# Binding a tyrosine loop and its neighbouring strand

A tyrosine set among prolines marks our site on the LD-carboxypeptidase C-terminal domain-containing protein from Actinomycetes. We follow an 82-residue minibinder through a series of mutants, each compared with the baseline, the best design so far. All structures and effects here come from computation rather than experiment.

Target sequence: MSARRPLHGVRAEGRLIGGCIETLCNLTGTPYGDIASFATTTAPEGLLVYVEASADDAATICRNLHGMRMAAFFTNANAVLVGRTRAPGIDSLTQHEAVLDALGGLAVPIIADVECGHVPPYMPLVNGARGQVVYTEHRNELTQTLT

Starting binder: SLPFDAEDYGINLDNPMQRRLFEEIAENAEAVLEQDEDGDAGVSVTKDASGKVRIVLKVNKDVEFIFEFQDGELRIITLRKN

This is the structural model for those sequences.
Amino acid sequence: MSARRPLHGVRAEGRLIGGCIETLCNLTGTPYGDIASFATTTAPEGLLVYVEASADDAATICRNLHGMRMAAFFTNANAVLVGRTRAPGIDSLTQHEAVLDALGGLAVPIIADVECGHVPPYMPLVNGARGQVVYTEHRNELTQTLT
Amino acid sequence: SLPFDAEDYGINLDNPMQRRLFEEIAENAEAVLEQDEDGDAGVSVTKDASGKVRIVLKVNKDVEFIFEFQDGELRIITLRKN
Repeated sequence: MSARRPLHGVRAEGRLIGGCIETLCNLTGTPYGDIASFATTTAPEGLLVYVEASADDAATICRNLHGMRMAAFFTNANAVLVGRTRAPGIDSLTQHEAVLDALGGLAVPIIADVECGHVPPYMPLVNGARGQVVYTEHRNELTQTLT
Repeated sequence: SLPFDAEDYGINLDNPMQRRLFEEIAENAEAVLEQDEDGDAGVSVTKDASGKVRIVLKVNKDVEFIFEFQDGELRIITLRKN
């Protein structure tokens, strides 16, 4: 990932939008998954897009992430947050490698192992919140603000 | 029941988003205390003179989840020491 261990760190801001990959991939191409319209009308500052694998194996996650990318799910992202997961790998592909294969070519930072997901204790991520992420060699900070 | 009473701290449980978030905070607070392996975990709740409520879930020595409520604004902060 382009932001791993940089000297100056990574800073990104935007409206939080995301969820589990298993659900989001089914909404892509429908009005309920129209992230581009949300970004244009509500979030001109851009998005912090978050995804996490809930249960599907790495091959399935990889295919679904490729489909989401081709459907412009990540186009308005200032950064992509990837939640930590207990979803299984396969013999030839880890969950981490699936993310890199599908999203590694994006021109924005990908921040992995975010403390969100389905396994407590986890940090709730609130869709629509104003988010800030600061990722440095020594510490990570994700801030969400709702009004 | 929850480790703290949301209404004592001005959280509006009639707001569905605030109610769901408060329930998730409470669930995660319980998980933090149940899964404390090294004695580094903890839950604290404070309210200052200005009415700002701060809930801190210290997950382990490296990770904290912080929730701040004041005047209709909610801030949620994840800190991880690398």

The tyrosine is Y122, in a target loop that runs P120, P121, Y122, M123, P124. The binder's first helix lies along this loop, and F65 and F67 reach it from the binder's third strand. The binder's fourth strand pairs, backbone to backbone, with the target strand from N140 to L146.

## The helix and the strand pairing

Modelling N28→Q suggests unchanged binding to the target. In the binder's helix, N28 rests against target P121 and Y122 and hydrogen-bonds to the Y122 backbone. The longer glutamine loses that bond and only grazes the loop, while binder E24 also loses its bond to Y122. New contacts elsewhere, such as binder V63 against P121, may compensate.

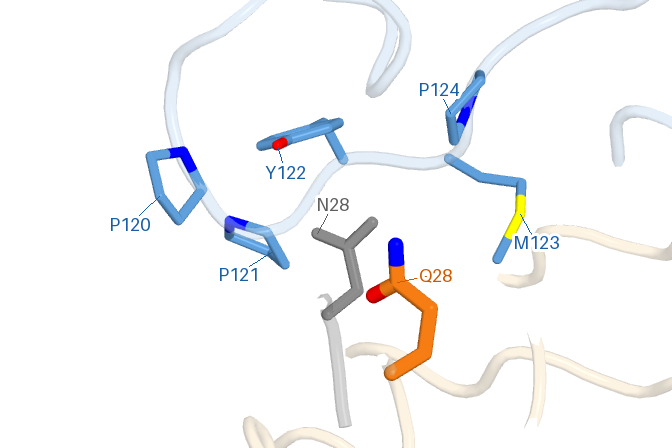
Binder N28→Q beside target P120 to P124, with the old side chain gray, the new one orange and target residues blue. Dashes in these pictures mark polar contacts in a single prediction; the text counts only contacts that most of the models share.

For the N28→F mutant, we'd expect binding on par with the baseline's. Phenylalanine cannot make the side-chain hydrogen bond, but it lies against target Y122 and M123. Nonpolar contact seems an even trade here.

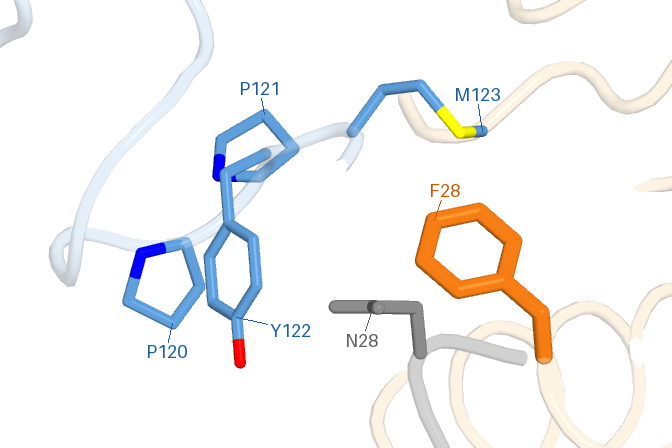
Binder N28→F with target P120, P121, Y122 and M123.

Judged against the baseline, L74→A confers no predicted change in binding. On the binder's fourth strand, L74 meets target L146 through both its side chain and a backbone hydrogen bond. Alanine keeps only the bond, which suggests that the side-chain contact is dispensable.

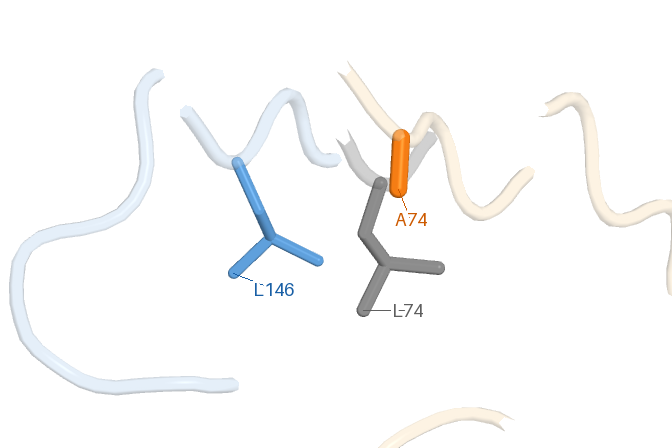
Binder L74→A with target L146.

Modelling L74→K suggests poorer binding. Lysine still touches target L146, but the backbone bond disappears, and binder I76, T78 and L79 lose contacts further along the strand. A charge beside this nonpolar residue may unsettle the pairing in a way that alanine does not.

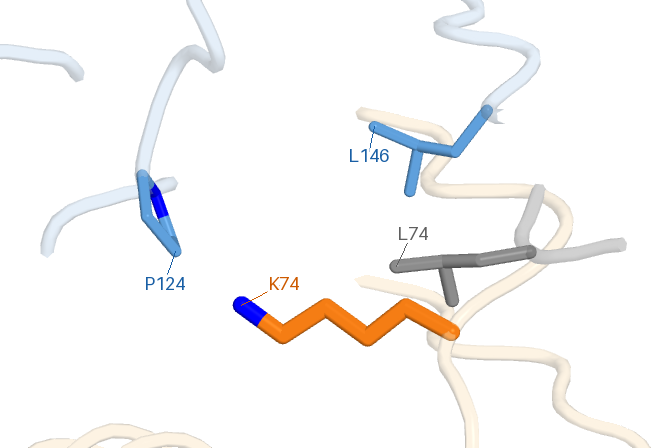
Binder L74→K with target P124 and L146.

With N28→I, we'd expect binding to match the baseline's. Isoleucine exchanges the contacts with target P121 and Y122, hydrogen bond included, for one with M123. Position 28 evidently tolerates quite different side chains, so N28 stays.

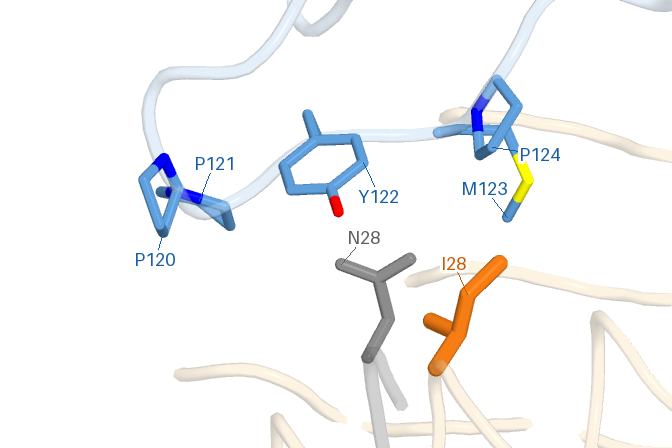
Binder N28→I with target P120 to P124.

## The surface around M123

Relative to the baseline, F65→D confers greatly diminished predicted binding. Binder F65 nestles against target E115, P121, Y122 and M123. The mutant cannot be placed reliably on the target, so its contacts are unknown. Plausibly, aspartate both removes a broad nonpolar surface and brings a negative charge close to E115.

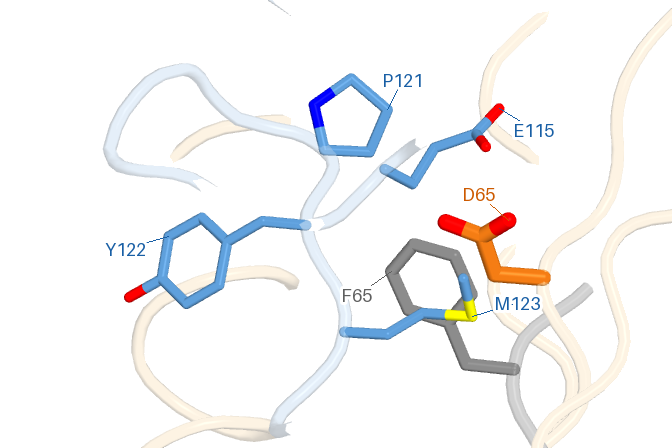
Binder F65→D with target E115, P121, Y122 and M123.

Modelling T78→L suggests better binding. Binder T78 touches target M123 and makes a backbone hydrogen bond with L142. Leucine keeps both and adds side-chain contact with E115 and L142. The larger, nonpolar residue probably fills the space between the target's loop and strand more completely. T78→L is carried forward into the baseline.

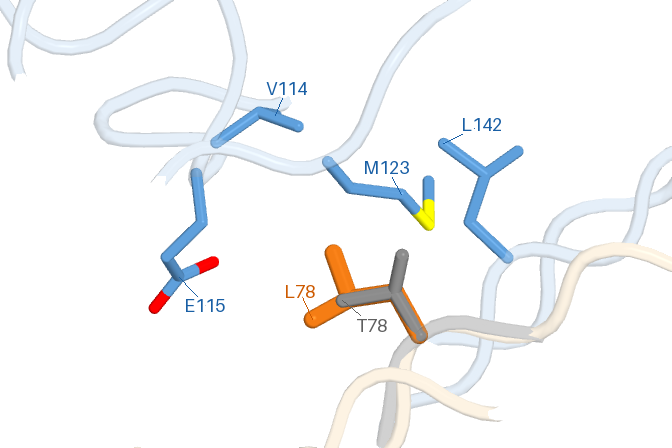
Binder T78→L with target V114, E115, M123 and L142.

For F65→Q, we'd expect binding far weaker than the new baseline's. Glutamine merely brushes target Y122 and M123, and the helix loses contacts with P121, Y122 and P124. Because glutamine is neutral, charge repulsion cannot be the whole story at position 65. Loss of the ring is the likelier common cause.

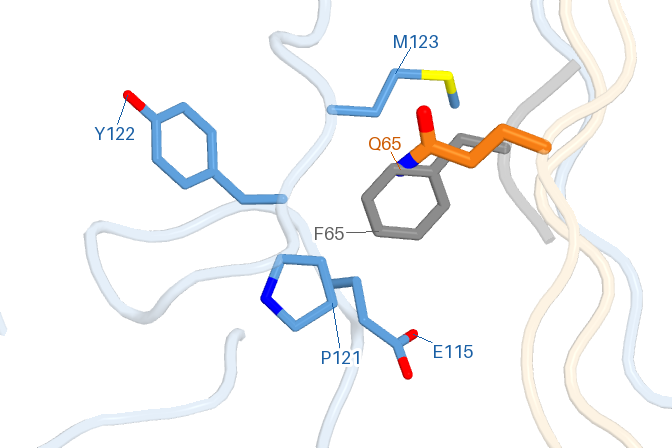
Binder F65→Q with target E115, P121, Y122 and M123.

## Along Y122 and the target strand

Against the baseline, E27→K confers no change in predicted binding. In the binder's helix, E27 hardly reaches target Y122, whereas lysine hydrogen-bonds to it. A bond at the rim of an interface competes with water, which may explain why this one adds nothing evident.

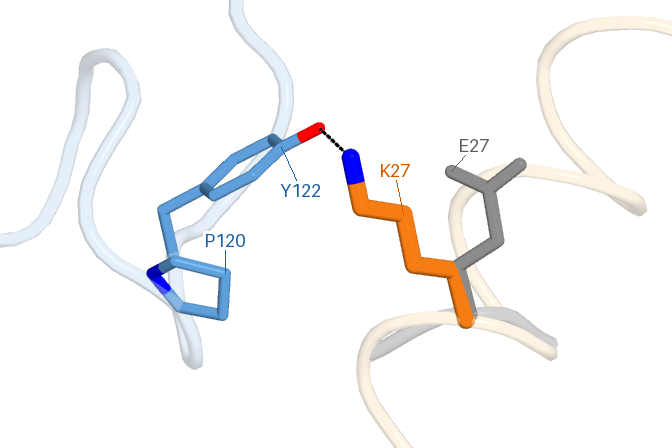
Binder E27→K with target P120 and Y122.

Modelling E24→Y suggests much poorer binding. Binder E24 hydrogen-bonds to target Y122 and leans on P124. Tyrosine touches both but makes no such bond, and binder L21 loses contact with P124. Earlier mutants lost these same interactions without a penalty, so the bulky ring or the missing charge may also matter.

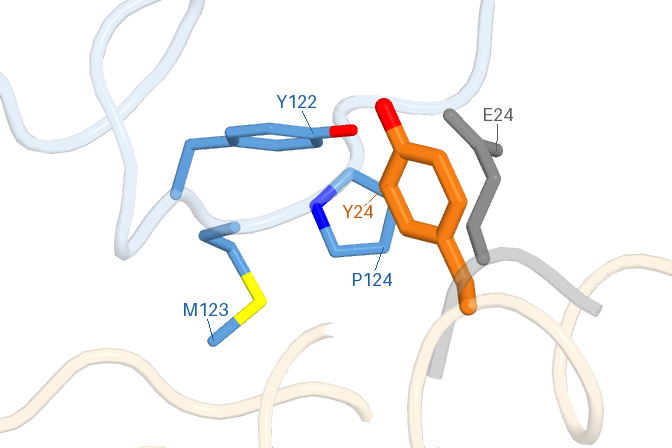
Binder E24→Y with target Y122, M123 and P124.

For L74→F, we'd expect binding comparable to the baseline's. Phenylalanine preserves both the backbone bond and the side-chain contact with target L146. Together with the alanine and lysine mutants, this suggests that size matters little at position 74, provided the strands stay paired.

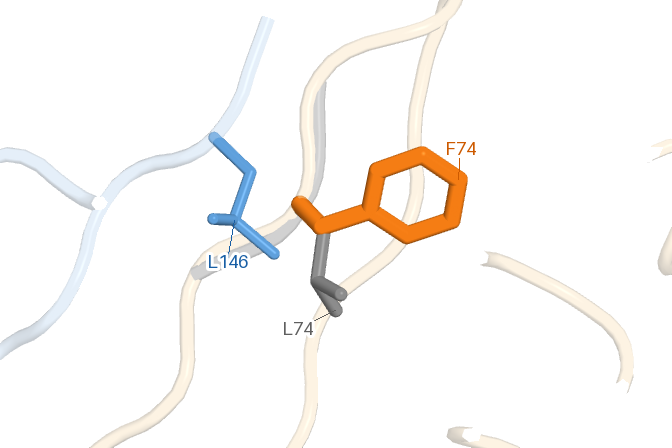
Binder L74→F with target L146.

Compared with the baseline, R75→D confers diminished predicted binding. On the fourth strand, binder R75 only skims target T143, Q144 and T145. Aspartate gains a hydrogen bond to T145, and binder I76 gains contact with L146, so the contacts do not explain the decline. Aspartate's generally poor fit in β-strands is one possibility.

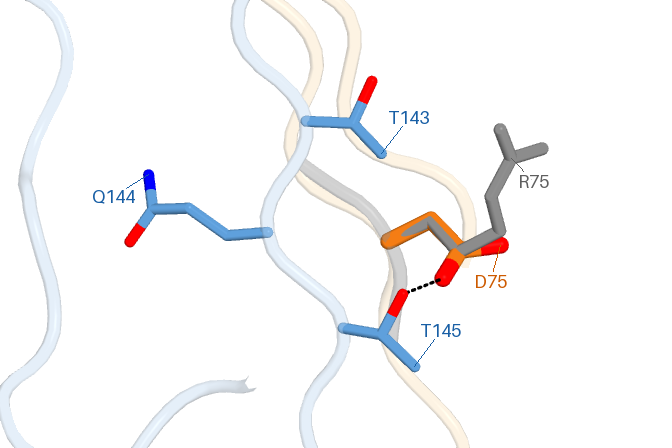
Binder R75→D with target T143, Q144 and T145.

Modelling E24→F suggests far poorer binding. Phenylalanine keeps the contact with target P124 but leaves Y122. Binder M17, L21 and N28 lose contacts too, although the fourth strand gains some. As with tyrosine, a rigid ring seems a poor substitute for the flexible, charged glutamate.

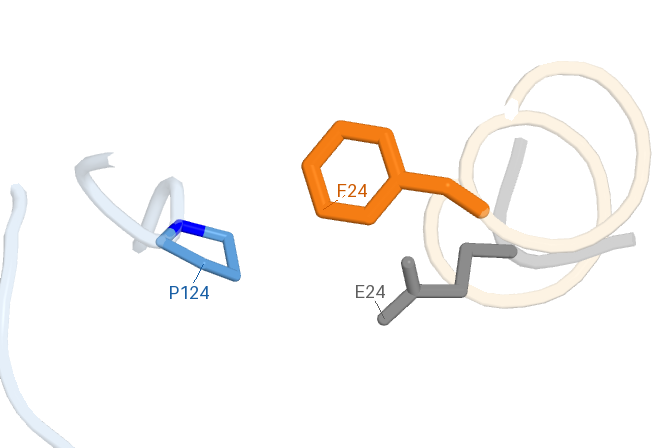
Binder E24→F with target P124, showing the old binder superimposed on the new pose.

With E27→M, we'd expect binding level with the baseline's. Methionine settles against target Y122, which glutamate scarcely reaches. Neither polar nor nonpolar contact from position 27 makes an evident difference, so it appears peripheral.

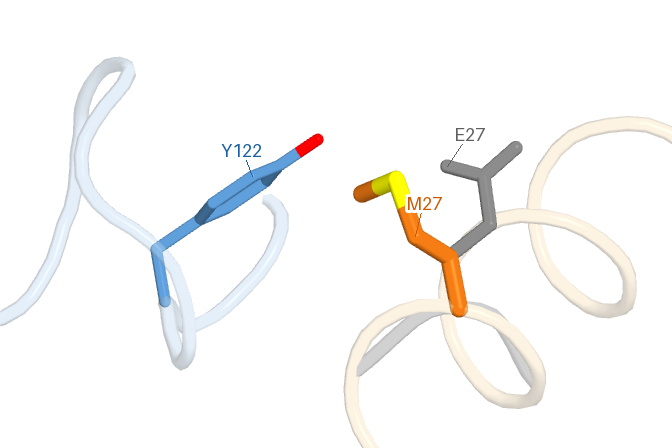
Binder E27→M with target Y122.

## The strand register and the residues facing the loop

Judged against the baseline, I76→H confers improved predicted binding. Binder I76 lies against target M123 and Q144 and pairs with the Q144 backbone. Histidine instead contacts T145 and hydrogen-bonds to it, and the pose shifts. Binder R75 now pairs with L146, I77 takes over the contact with M123, and L21 moves from P124 to V126.

These changes point to a strand that has slipped by one residue. Side chains alternate between the faces of a strand, so such a slip changes which ones face M123. The gain may owe as much to this rearrangement as to the histidine's own bond. I76→H joins T78→L in the baseline.

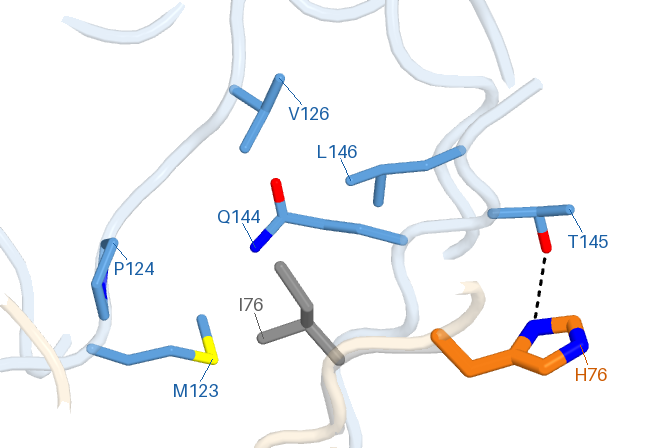
Binder I76→H with target M123, P124, V126, Q144, T145 and L146.

Modelling F65→Y suggests unchanged binding. Tyrosine retains the contacts with target E115, P121, Y122 and M123, and adds a hydrogen bond to the P121 backbone. This supports the idea that the ring is what counts, with the hydroxyl simply tolerated.

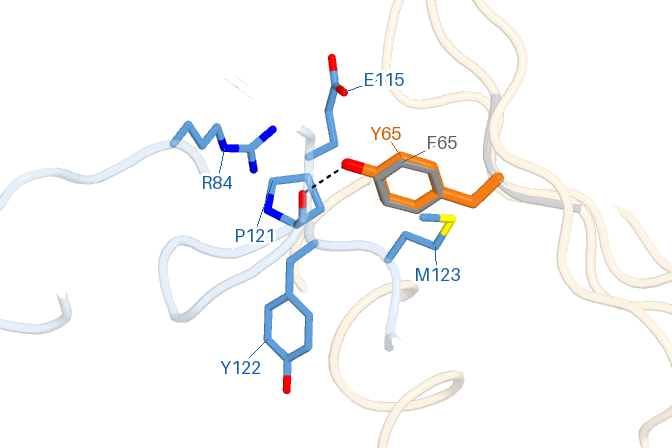
Binder F65→Y with target R84, E115, P121, Y122 and M123.

For F67→L, we'd expect binding weaker than the baseline's. Binder F67 rests on target P124, while the smaller leucine makes no lasting contact with the target. Binder L21 and I25 now meet P124, but N28, A31 and V32 lose P121. The ring may both cover the proline and help hold the helix along the loop.

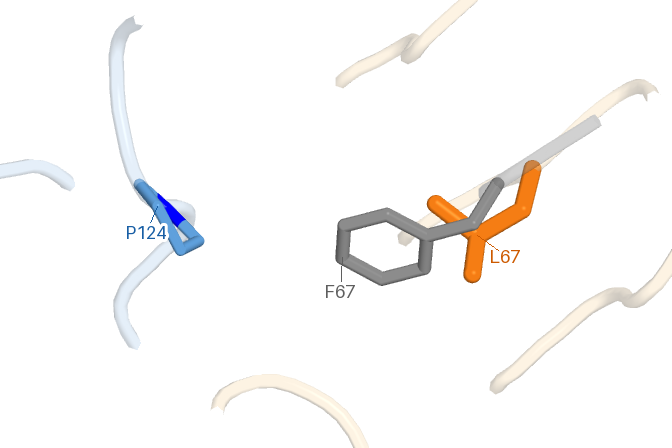
Binder F67→L with target P124.

## The resulting interface

The best design carries T78→L and I76→H. It is predicted to bind far better than the starting binder, and its interface is modelled with confidence.

Final binder: SLPFDAEDYGINLDNPMQRRLFEEIAENAEAVLEQDEDGDAGVSVTKDASGKVRIVLKVNKDVEFIFEFQDGELRHILLRKN

In this model, binder R75, I77, L79 and K81 pair with the backbones of target L146, Q144, L142 and N140, respectively. L79 now fills the space by E115, M123 and L142, and L78 no longer has a clear target contact. The explanation for a mutation's benefit can therefore change when the pose does.

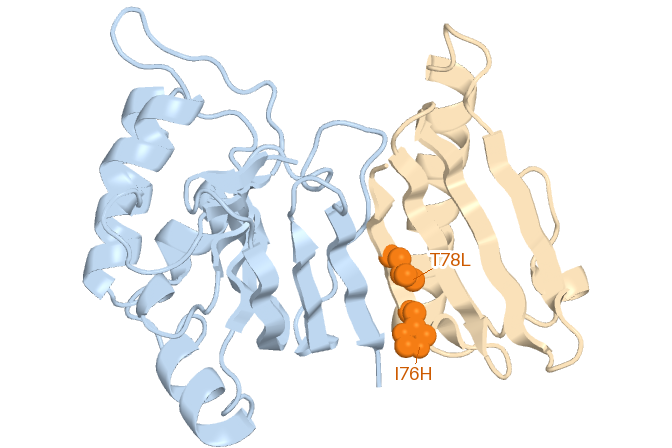
The final complex, with the target pale blue, the binder pale orange and side chains that differ from the start as orange spheres.

## What this target wants from a binder

Along the target loop, the predictions favor aromatic cover: phenylalanine or tyrosine at binder position 65, against P121, Y122 and M123, and phenylalanine at 67, against P124. They also favor keeping glutamate at 24, beside Y122. Positions 27 and 28 accept varied side chains without evident gain.

Along the target strand, they favor continuous backbone pairing, with nonpolar side chains turned toward M123 and L142. In the final register those are binder I77 and L79, with H76 bonding to T145 and L78 retained. The modelled salt bridges from binder R80 to E141 and from K81 to E115 complete the interface, though neither was tested by mutation.

The predictions argue against aspartate or glutamine at 65, aromatic rings at 24 and leucine at 67. In the earlier register, they also disfavor lysine at 74 and aspartate at 75. Overall, they favor a well-covered loop and a well-paired strand over simply adding hydrogen bonds.